# Reshaping a nanobody against a bacterial toxin

Target, a bacterial toxin: MRNKRIEFNTEKNDWLKKERGISFEEVIRAIESEAGLLDDVQHSLHKHQHVFVINMRGYAYNVPYVEDEEKIFLKTAYPSRKAKKIYKLK

Starting binder, a nanobody: QVQLQESGGGLVQAGGSLRLSCAASGTNLRNKIVGWYRQAPGKERELVAGIRGSGRTNYADSVKSRFTISRDNAKNTVYLQMNSLKPEDTAVYYCAAGHVLRLDPEYWGQGTQVTVSS

In silico complex, binder last:
Amino acid sequence: MRNKRIEFNTEKNDWLKKERGISFEEVIRAIESEAGLLDDVQHSLHKHQHVFVINMRGYAYNVPYVEDEEKIFLKTAYPSRKAKKIYKLK
Amino acid sequence: QVQLQESGGGLVQAGGSLRLSCAASGTNLRNKIVGWYRQAPGKERELVAGIRGSGRTNYADSVKSRFTISRDNAKNTVYLQMNSLKPEDTAVYYCAAGHVLRLDPEYWGQGTQVTVSS
Repeated sequence: MRNKRIEFNTEKNDWLKKERGISFEEVIRAIESEAGLLDDVQHSLHKHQHVFVINMRGYAYNVPYVEDEEKIFLKTAYPSRKAKKIYKLK
Repeated sequence: QVQLQESGGGLVQAGGSLRLSCAASGTNLRNKIVGWYRQAPGKERELVAGIRGSGRTNYADSVKSRFTISRDNAKNTVYLQMNSLKPEDTAVYYCAAGHVLRLDPEYWGQGTQVTVSS
């Protein structure tokens, strides 16, 4: 079973840990799980980017990313009340 | 359990068109990578077209501009519109689906025969 590499900026990960109490490691675990990955959509503002929508601990998060044939690069992660309503998280 | 069911195959004259459908149960295709593969007698199975949850598509060079893959999330169904068909497009066409992080499909349909006569 072969998976794409997942990469991210380590300084951004440190910022997420400090400012939002989340990490890309946790984001990756949610993406990998059937229950955690809610959707994979085109970015509404940056049409060349894409967004994973994930469930972490009952919250919905948007995870903007870019990808090529071998890897996925996670740009950031932020909570979304809109996504929580759309995907019916309580 | 996940099931993928292809339909829409058949016999068509060269230059004609067909639309294949892949309906899924037991999984939600909106967040999966879905692909159409084909296998002609004596040849290896090859990717024809793929679509990601994001809507991004890719095509084999041999079918580019003639085939279009699309998805209807409300029907949990992926389509392959095949135009300007050629005898070399004759094959069994398979729908396959997998997780967005996987390089290879996890689930396969049973296949539908497409035959293009000259």

The site spans the toxin's N-terminal residues M1 to I6, a patch around I31, E32 and E34, and strands carrying L37 to Q42, H50, F52, Y65 and E67. Both chains are numbered sequentially, without an antibody numbering scheme. All structures and binding effects here are computed, and none is measured.

Each candidate makes substitutions in the binder and is compared with the working design, the best so far.

## 1. R52→Y and L103→F

R52 in CDR2 forms a salt bridge with target E67, while L103 in CDR3 lies along target R2 to K4. The prediction for the pair is that binding goes down. No reliable pose emerges, so neither substitution can be singled out, and both are dropped.

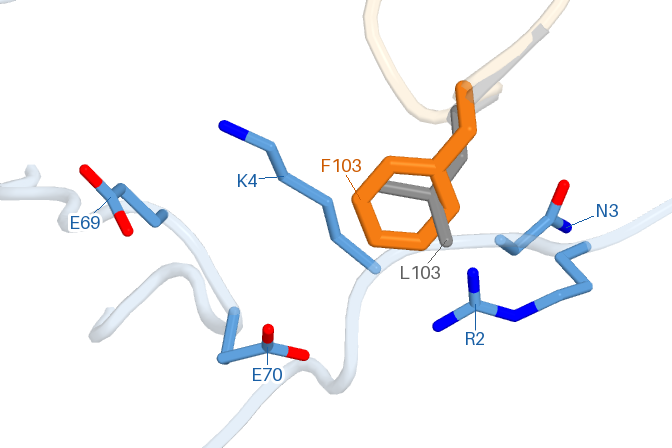
L103→F near target R2, N3 and K4, with the old side chain gray, the new one orange and target residues blue. Only one of the repeated predictions is pictured each time, with dashes for its possible hydrogen bonds; the description keeps to bonds found in a majority of the models.

## 2. L103→R

Besides packing, L103 makes a backbone hydrogen bond with target R2. With arginine, the modelled association is about as strong as before. The backbone bond survives, and a salt bridge to target E70 may offset lost packing on N3 and K4. Leucine stays.

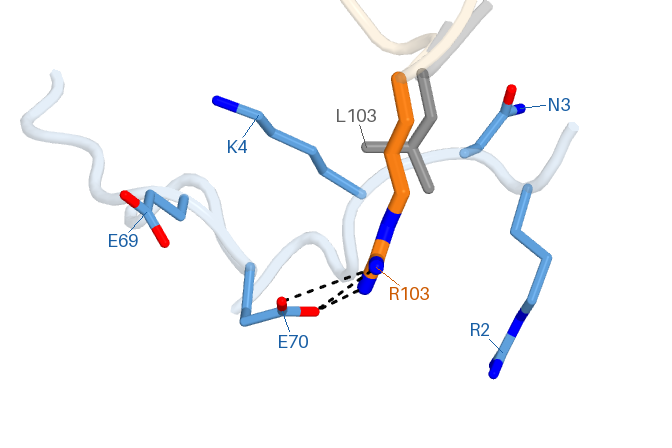
L103→R beside target R2, K4 and E70.

## 3. L101→Y

L101 in CDR3 packs against target I6, I31 and E32 and pairs its backbone with K4. Tyrosine is predicted to make a better binder. It keeps that pairing, packs on target N3 and E32, and hydrogen-bonds to the E32 backbone, while binder T27 and H99 gain bonds to target E34. A ring with a polar tip seems to suit this partly polar patch. Y101 enters the working design.

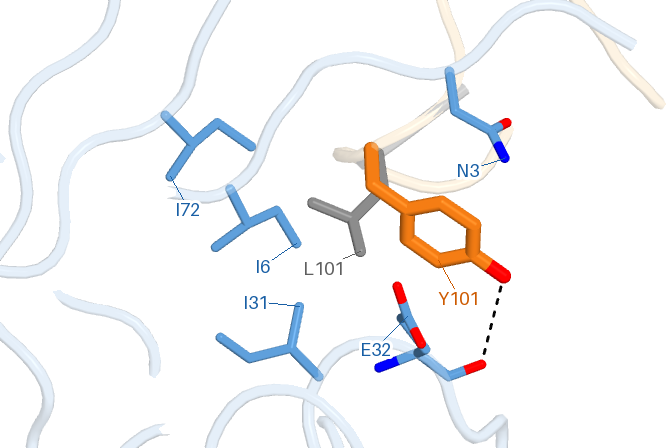
L101→Y among target N3, I6, I31 and E32.

## 4. R30→K and Y101→G

R30 in CDR1 makes a salt bridge with target D39, and Y101 spans target N3 and E32. With both replaced, predicted affinity falls sharply. Lysine keeps the bridge, but glycine hardly reaches the target and the pose shifts. Losing the ring is a plausible cause, though not isolated here. Neither is kept.

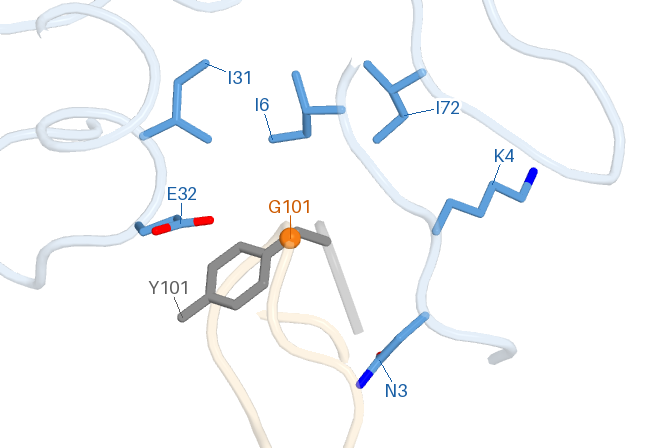
Y101→G near target N3, K4 and E32.

## 5. N31→S and R52→K

N31 in CDR1 touches target L37 and D39 and bonds to the L37 backbone. R52 now reaches target D40, Y65 and E67, close to the like charge of K4. This candidate is expected to bind better. Serine retains packing on L37, and lysine the E67 salt bridge. The shorter contact list does not explain the gain, and credit cannot be divided. Both carry forward.

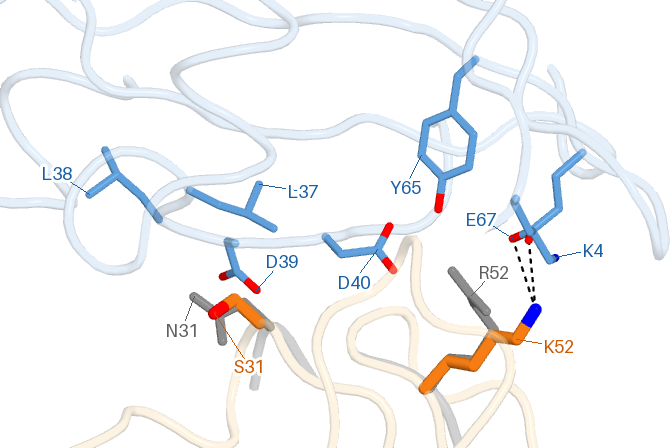
N31→S and R52→K with target L37, D39, D40 and E67.

## 6. V100→E

V100 in CDR3 rests against target L37 and F52. The computed call for glutamate is that binding drops steeply. No dependable pose is found, probably because a charge is costly against these hydrophobic side chains. Valine stays.

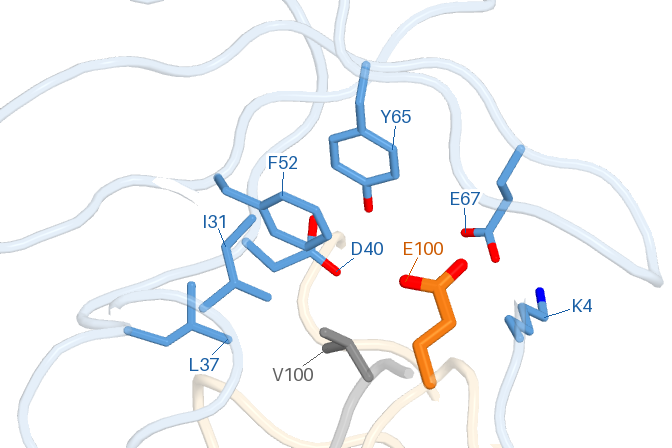
V100→E, laid onto the earlier design's pose, near target L37 and F52.

## 7. Y101→L

This reversion removes the tyrosine that touches target N3 and E32. The modelled association is much weaker than in the working design. Leucine returns to target I6 and I31, but the bond to the E32 backbone disappears, as does binder H99's bond to target E34. Hydrophobic packing alone apparently cannot replace them, so tyrosine stays.

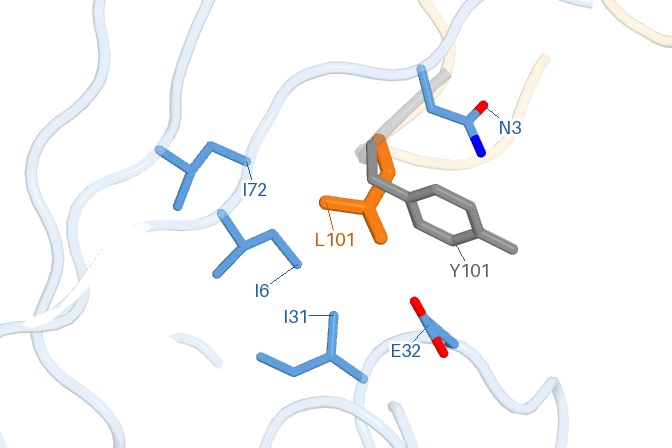
Y101→L among target N3, I6, I31 and E32.

## 8. G55→T

G55 in CDR2 has no consistent contact with the target. Threonine is predicted to improve the binder. It only grazes target Q42, so direct contact explains little, and replacing a flexible glycine may instead steady the loop. Elsewhere, binder N28 and S31 gain hydrogen bonds to target E34 and L37, while R30 loses its salt bridge. T55 is adopted.

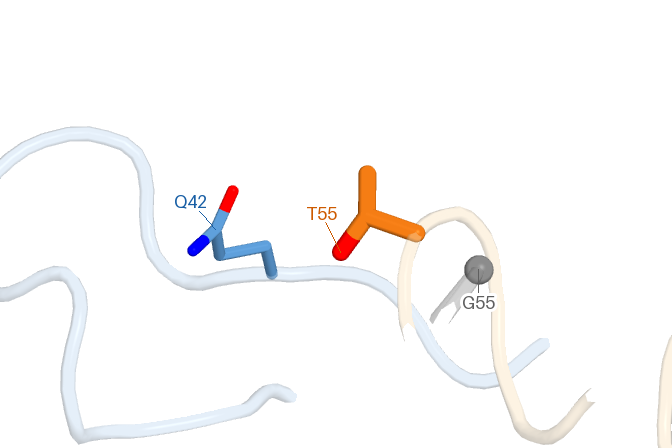
G55→T beside target Q42.

## 9. S31→L

Binder S31 packs on target L37 and bonds to its backbone. When leucine takes its place, predicted affinity falls. It spreads across target L37, L38 and D39, but the hydrogen bond goes, along with binder R30's packing on target D39 and Y87. The extra bulk may displace CDR1. Serine stays.

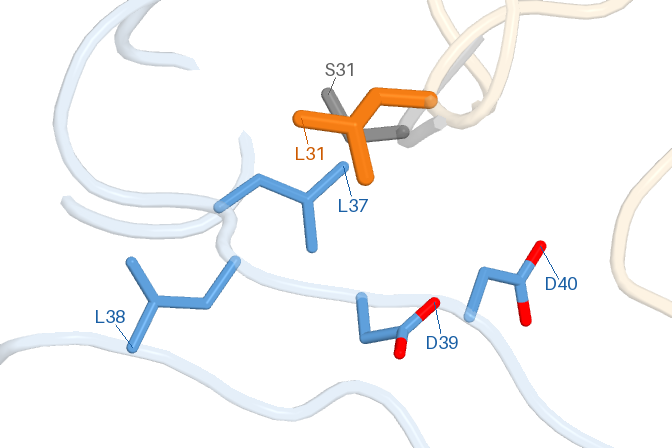
S31→L along target L37, L38 and D39.

## 10. R56→L

R56 in CDR2 forms salt bridges with target D40 and E67, bonds to Y65 and packs on H50. The leucine candidate is expected to bind worse. Only the H50 packing remains, and binder S54 loses its backbone bond to target D40. This acidic patch probably needs a positive partner, and arginine is retained.

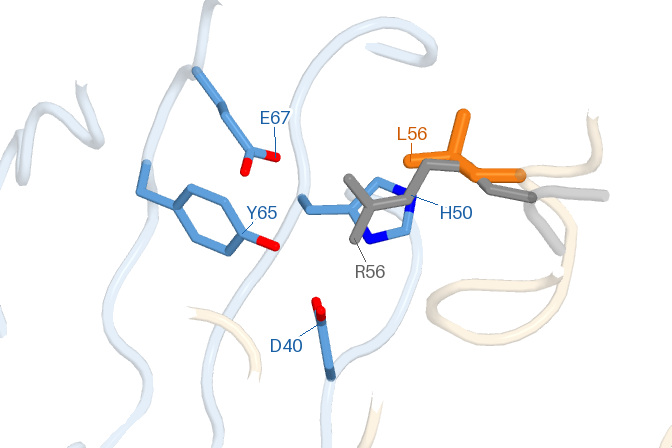
R56→L near target D40, H50, Y65 and E67.

## 11. Y101→R and L103→D

Y101 bonds to the target's E32 backbone, and L103 packs along target R2 to K4. The prediction is that binding goes far down. Arginine gains a salt bridge with E32, while aspartate keeps only the backbone bond to R2. Lost packing may outweigh the new charge pair, but either substitution could be responsible. Both are dropped.

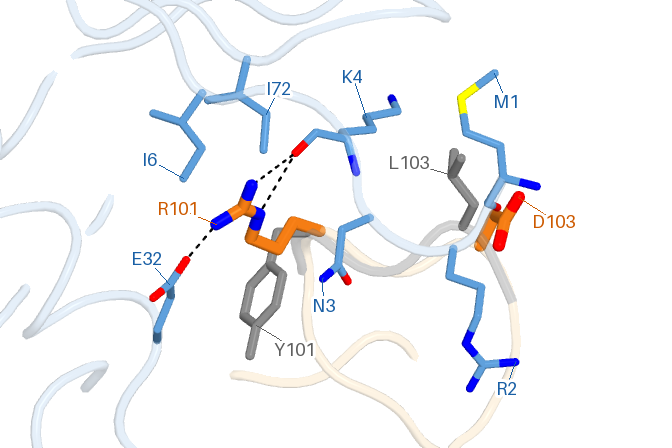
Y101→R and L103→D with target R2, N3, K4 and E32.

## 12. N28→S

N28 in CDR1 bonds to target E34 through its own backbone. With serine, the modelled association is about equally strong. The bond persists, presumably because it needs no particular side chain. Asparagine stays.

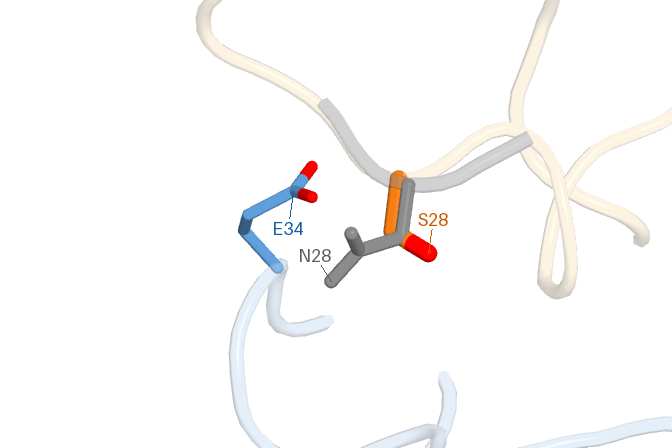
N28→S beside target E34.

## 13. T55→S

T55 only brushes target Q42. Serine is predicted to leave binding essentially unchanged. It makes the same glancing contact, suggesting that threonine's methyl group adds little. The working design keeps threonine.

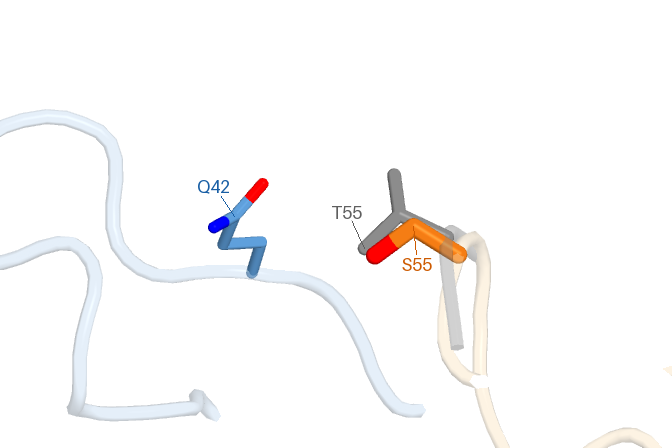
T55→S beside target Q42.

## 14. V100→I and L103→R

V100 sits on target L37 and F52, and L103 on target R2 to K4. With these substitutions, computed affinity falls. Isoleucine also reaches target D40 and arginine bridges to E70, but binder D104 loses its salt bridge with target R2. L103→R alone was neutral in an earlier design, which hints at crowding by isoleucine without proving it. Neither is kept.

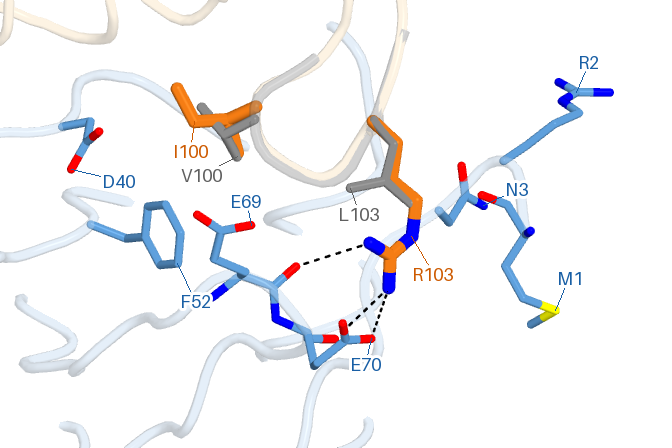
V100→I and L103→R with target R2, D40, F52 and E70.

## 15. R102→N

R102 in CDR3 packs on target M1 and N3 and hydrogen-bonds to N3. The asparagine candidate is expected to bind about as well. It preserves only the hydrogen bond, so arginine's length and charge seem dispensable. R102 stays.

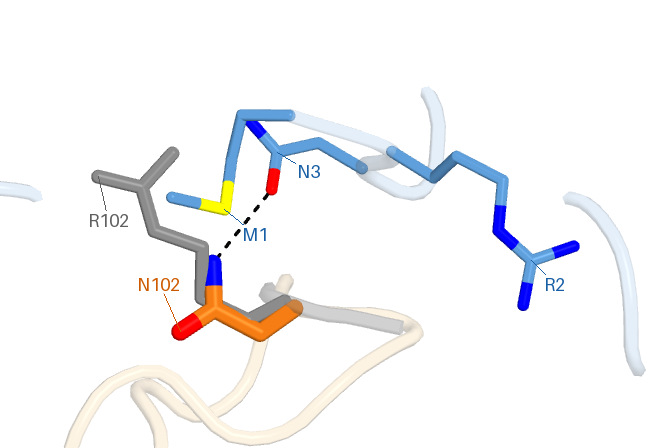
R102→N near target M1, R2 and N3.

## 16. T55→I

Isoleucine replaces the threonine that skims target Q42. The computed call is that binding stays flat. It now packs on Q42, to no evident benefit. Three different side chains performing alike fits the idea that leaving glycine behind is what matters. T55 remains.

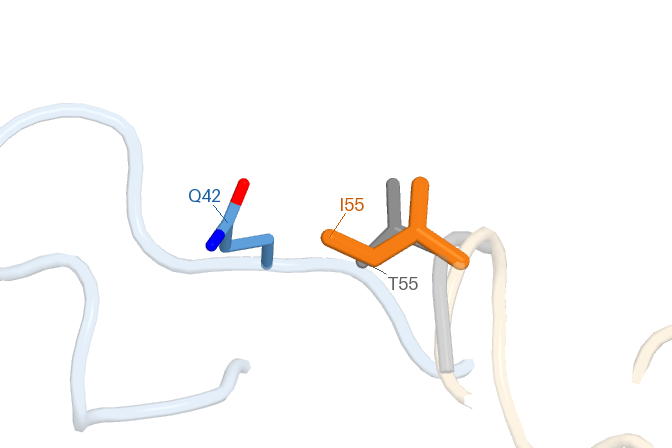
T55→I beside target Q42.

## 17. L103→I

L103 packs on target R2 to K4 and pairs with the R2 backbone. With its isomer, the modelled association is about as strong. All those contacts persist, so the position of the branch appears unimportant. Leucine stays.

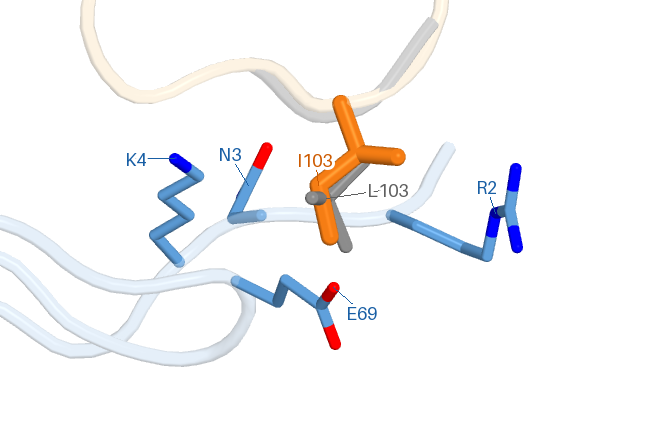
L103→I along target R2, N3 and K4.

## 18. R30→K and K52→E

R30 packs on target D39 and Y87, and K52 bridges to target E67 near K4. The pair is predicted to make a far poorer binder. K30 keeps only the Y87 contact, and E52 faces the like charges of target D40 and E67. Repulsion is a likely cause, although R30→K is never tested alone. Both are dropped.

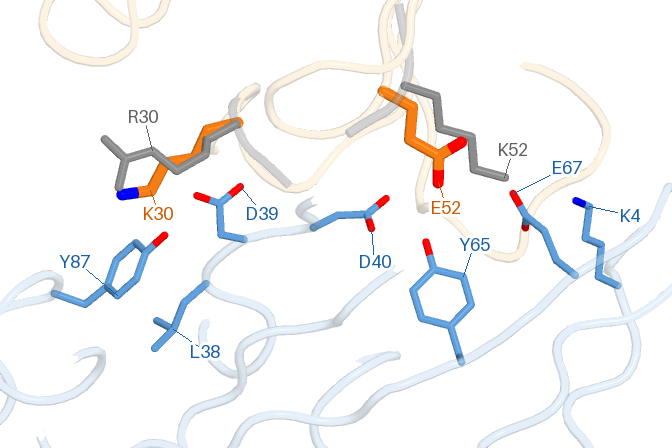
R30→K and K52→E with target D39, D40, E67 and Y87.

## The final design

The best design is candidate 8, which carries N31→S, R52→K, G55→T and L101→Y. It is predicted to bind far better than the start, with a confidently modelled interface.

Final sequence: QVQLQESGGGLVQAGGSLRLSCAASGTNLRSKIVGWYRQAPGKERELVAGIKGSTRTNYADSVKSRFTISRDNAKNTVYLQMNSLKPEDTAVYYCAAGHVYRLDPEYWGQGTQVTVSS

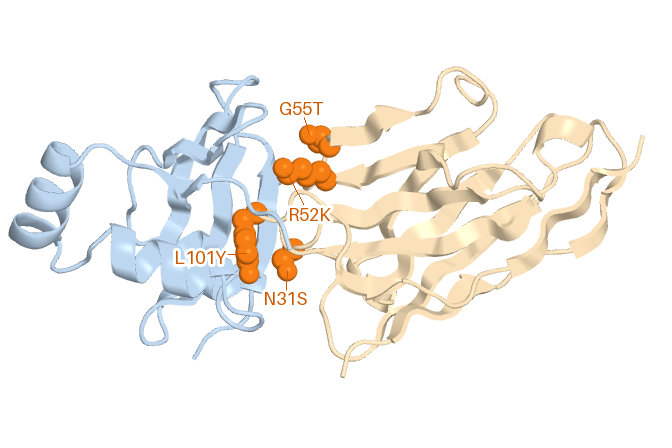
The final complex, with the target pale blue, the binder pale orange and side chains that differ from the start as orange spheres.

## What this target wants

In CDR3, the predictions favor tyrosine at 101, reaching target N3 and E32, and valine at 100 against target L37 and F52. Binder residues 101 and 103 pair backbones with target K4 and R2. Position 103 accepts leucine, isoleucine or arginine, and 102 accepts asparagine.

In CDR2, they favor positive side chains at 52 and 56, facing the target's acidic D40 and E67, and threonine, serine or isoleucine over glycine at 55. In CDR1, they favor a small residue at 31 beside target L37, with T27, N28 and K32 engaging target E34.

The predictions argue against glutamate at 100 and leucine at 31, 56 or 101. Glutamate at 52 and glycine or arginine at 101 also look unfavorable, though these appear only alongside other substitutions.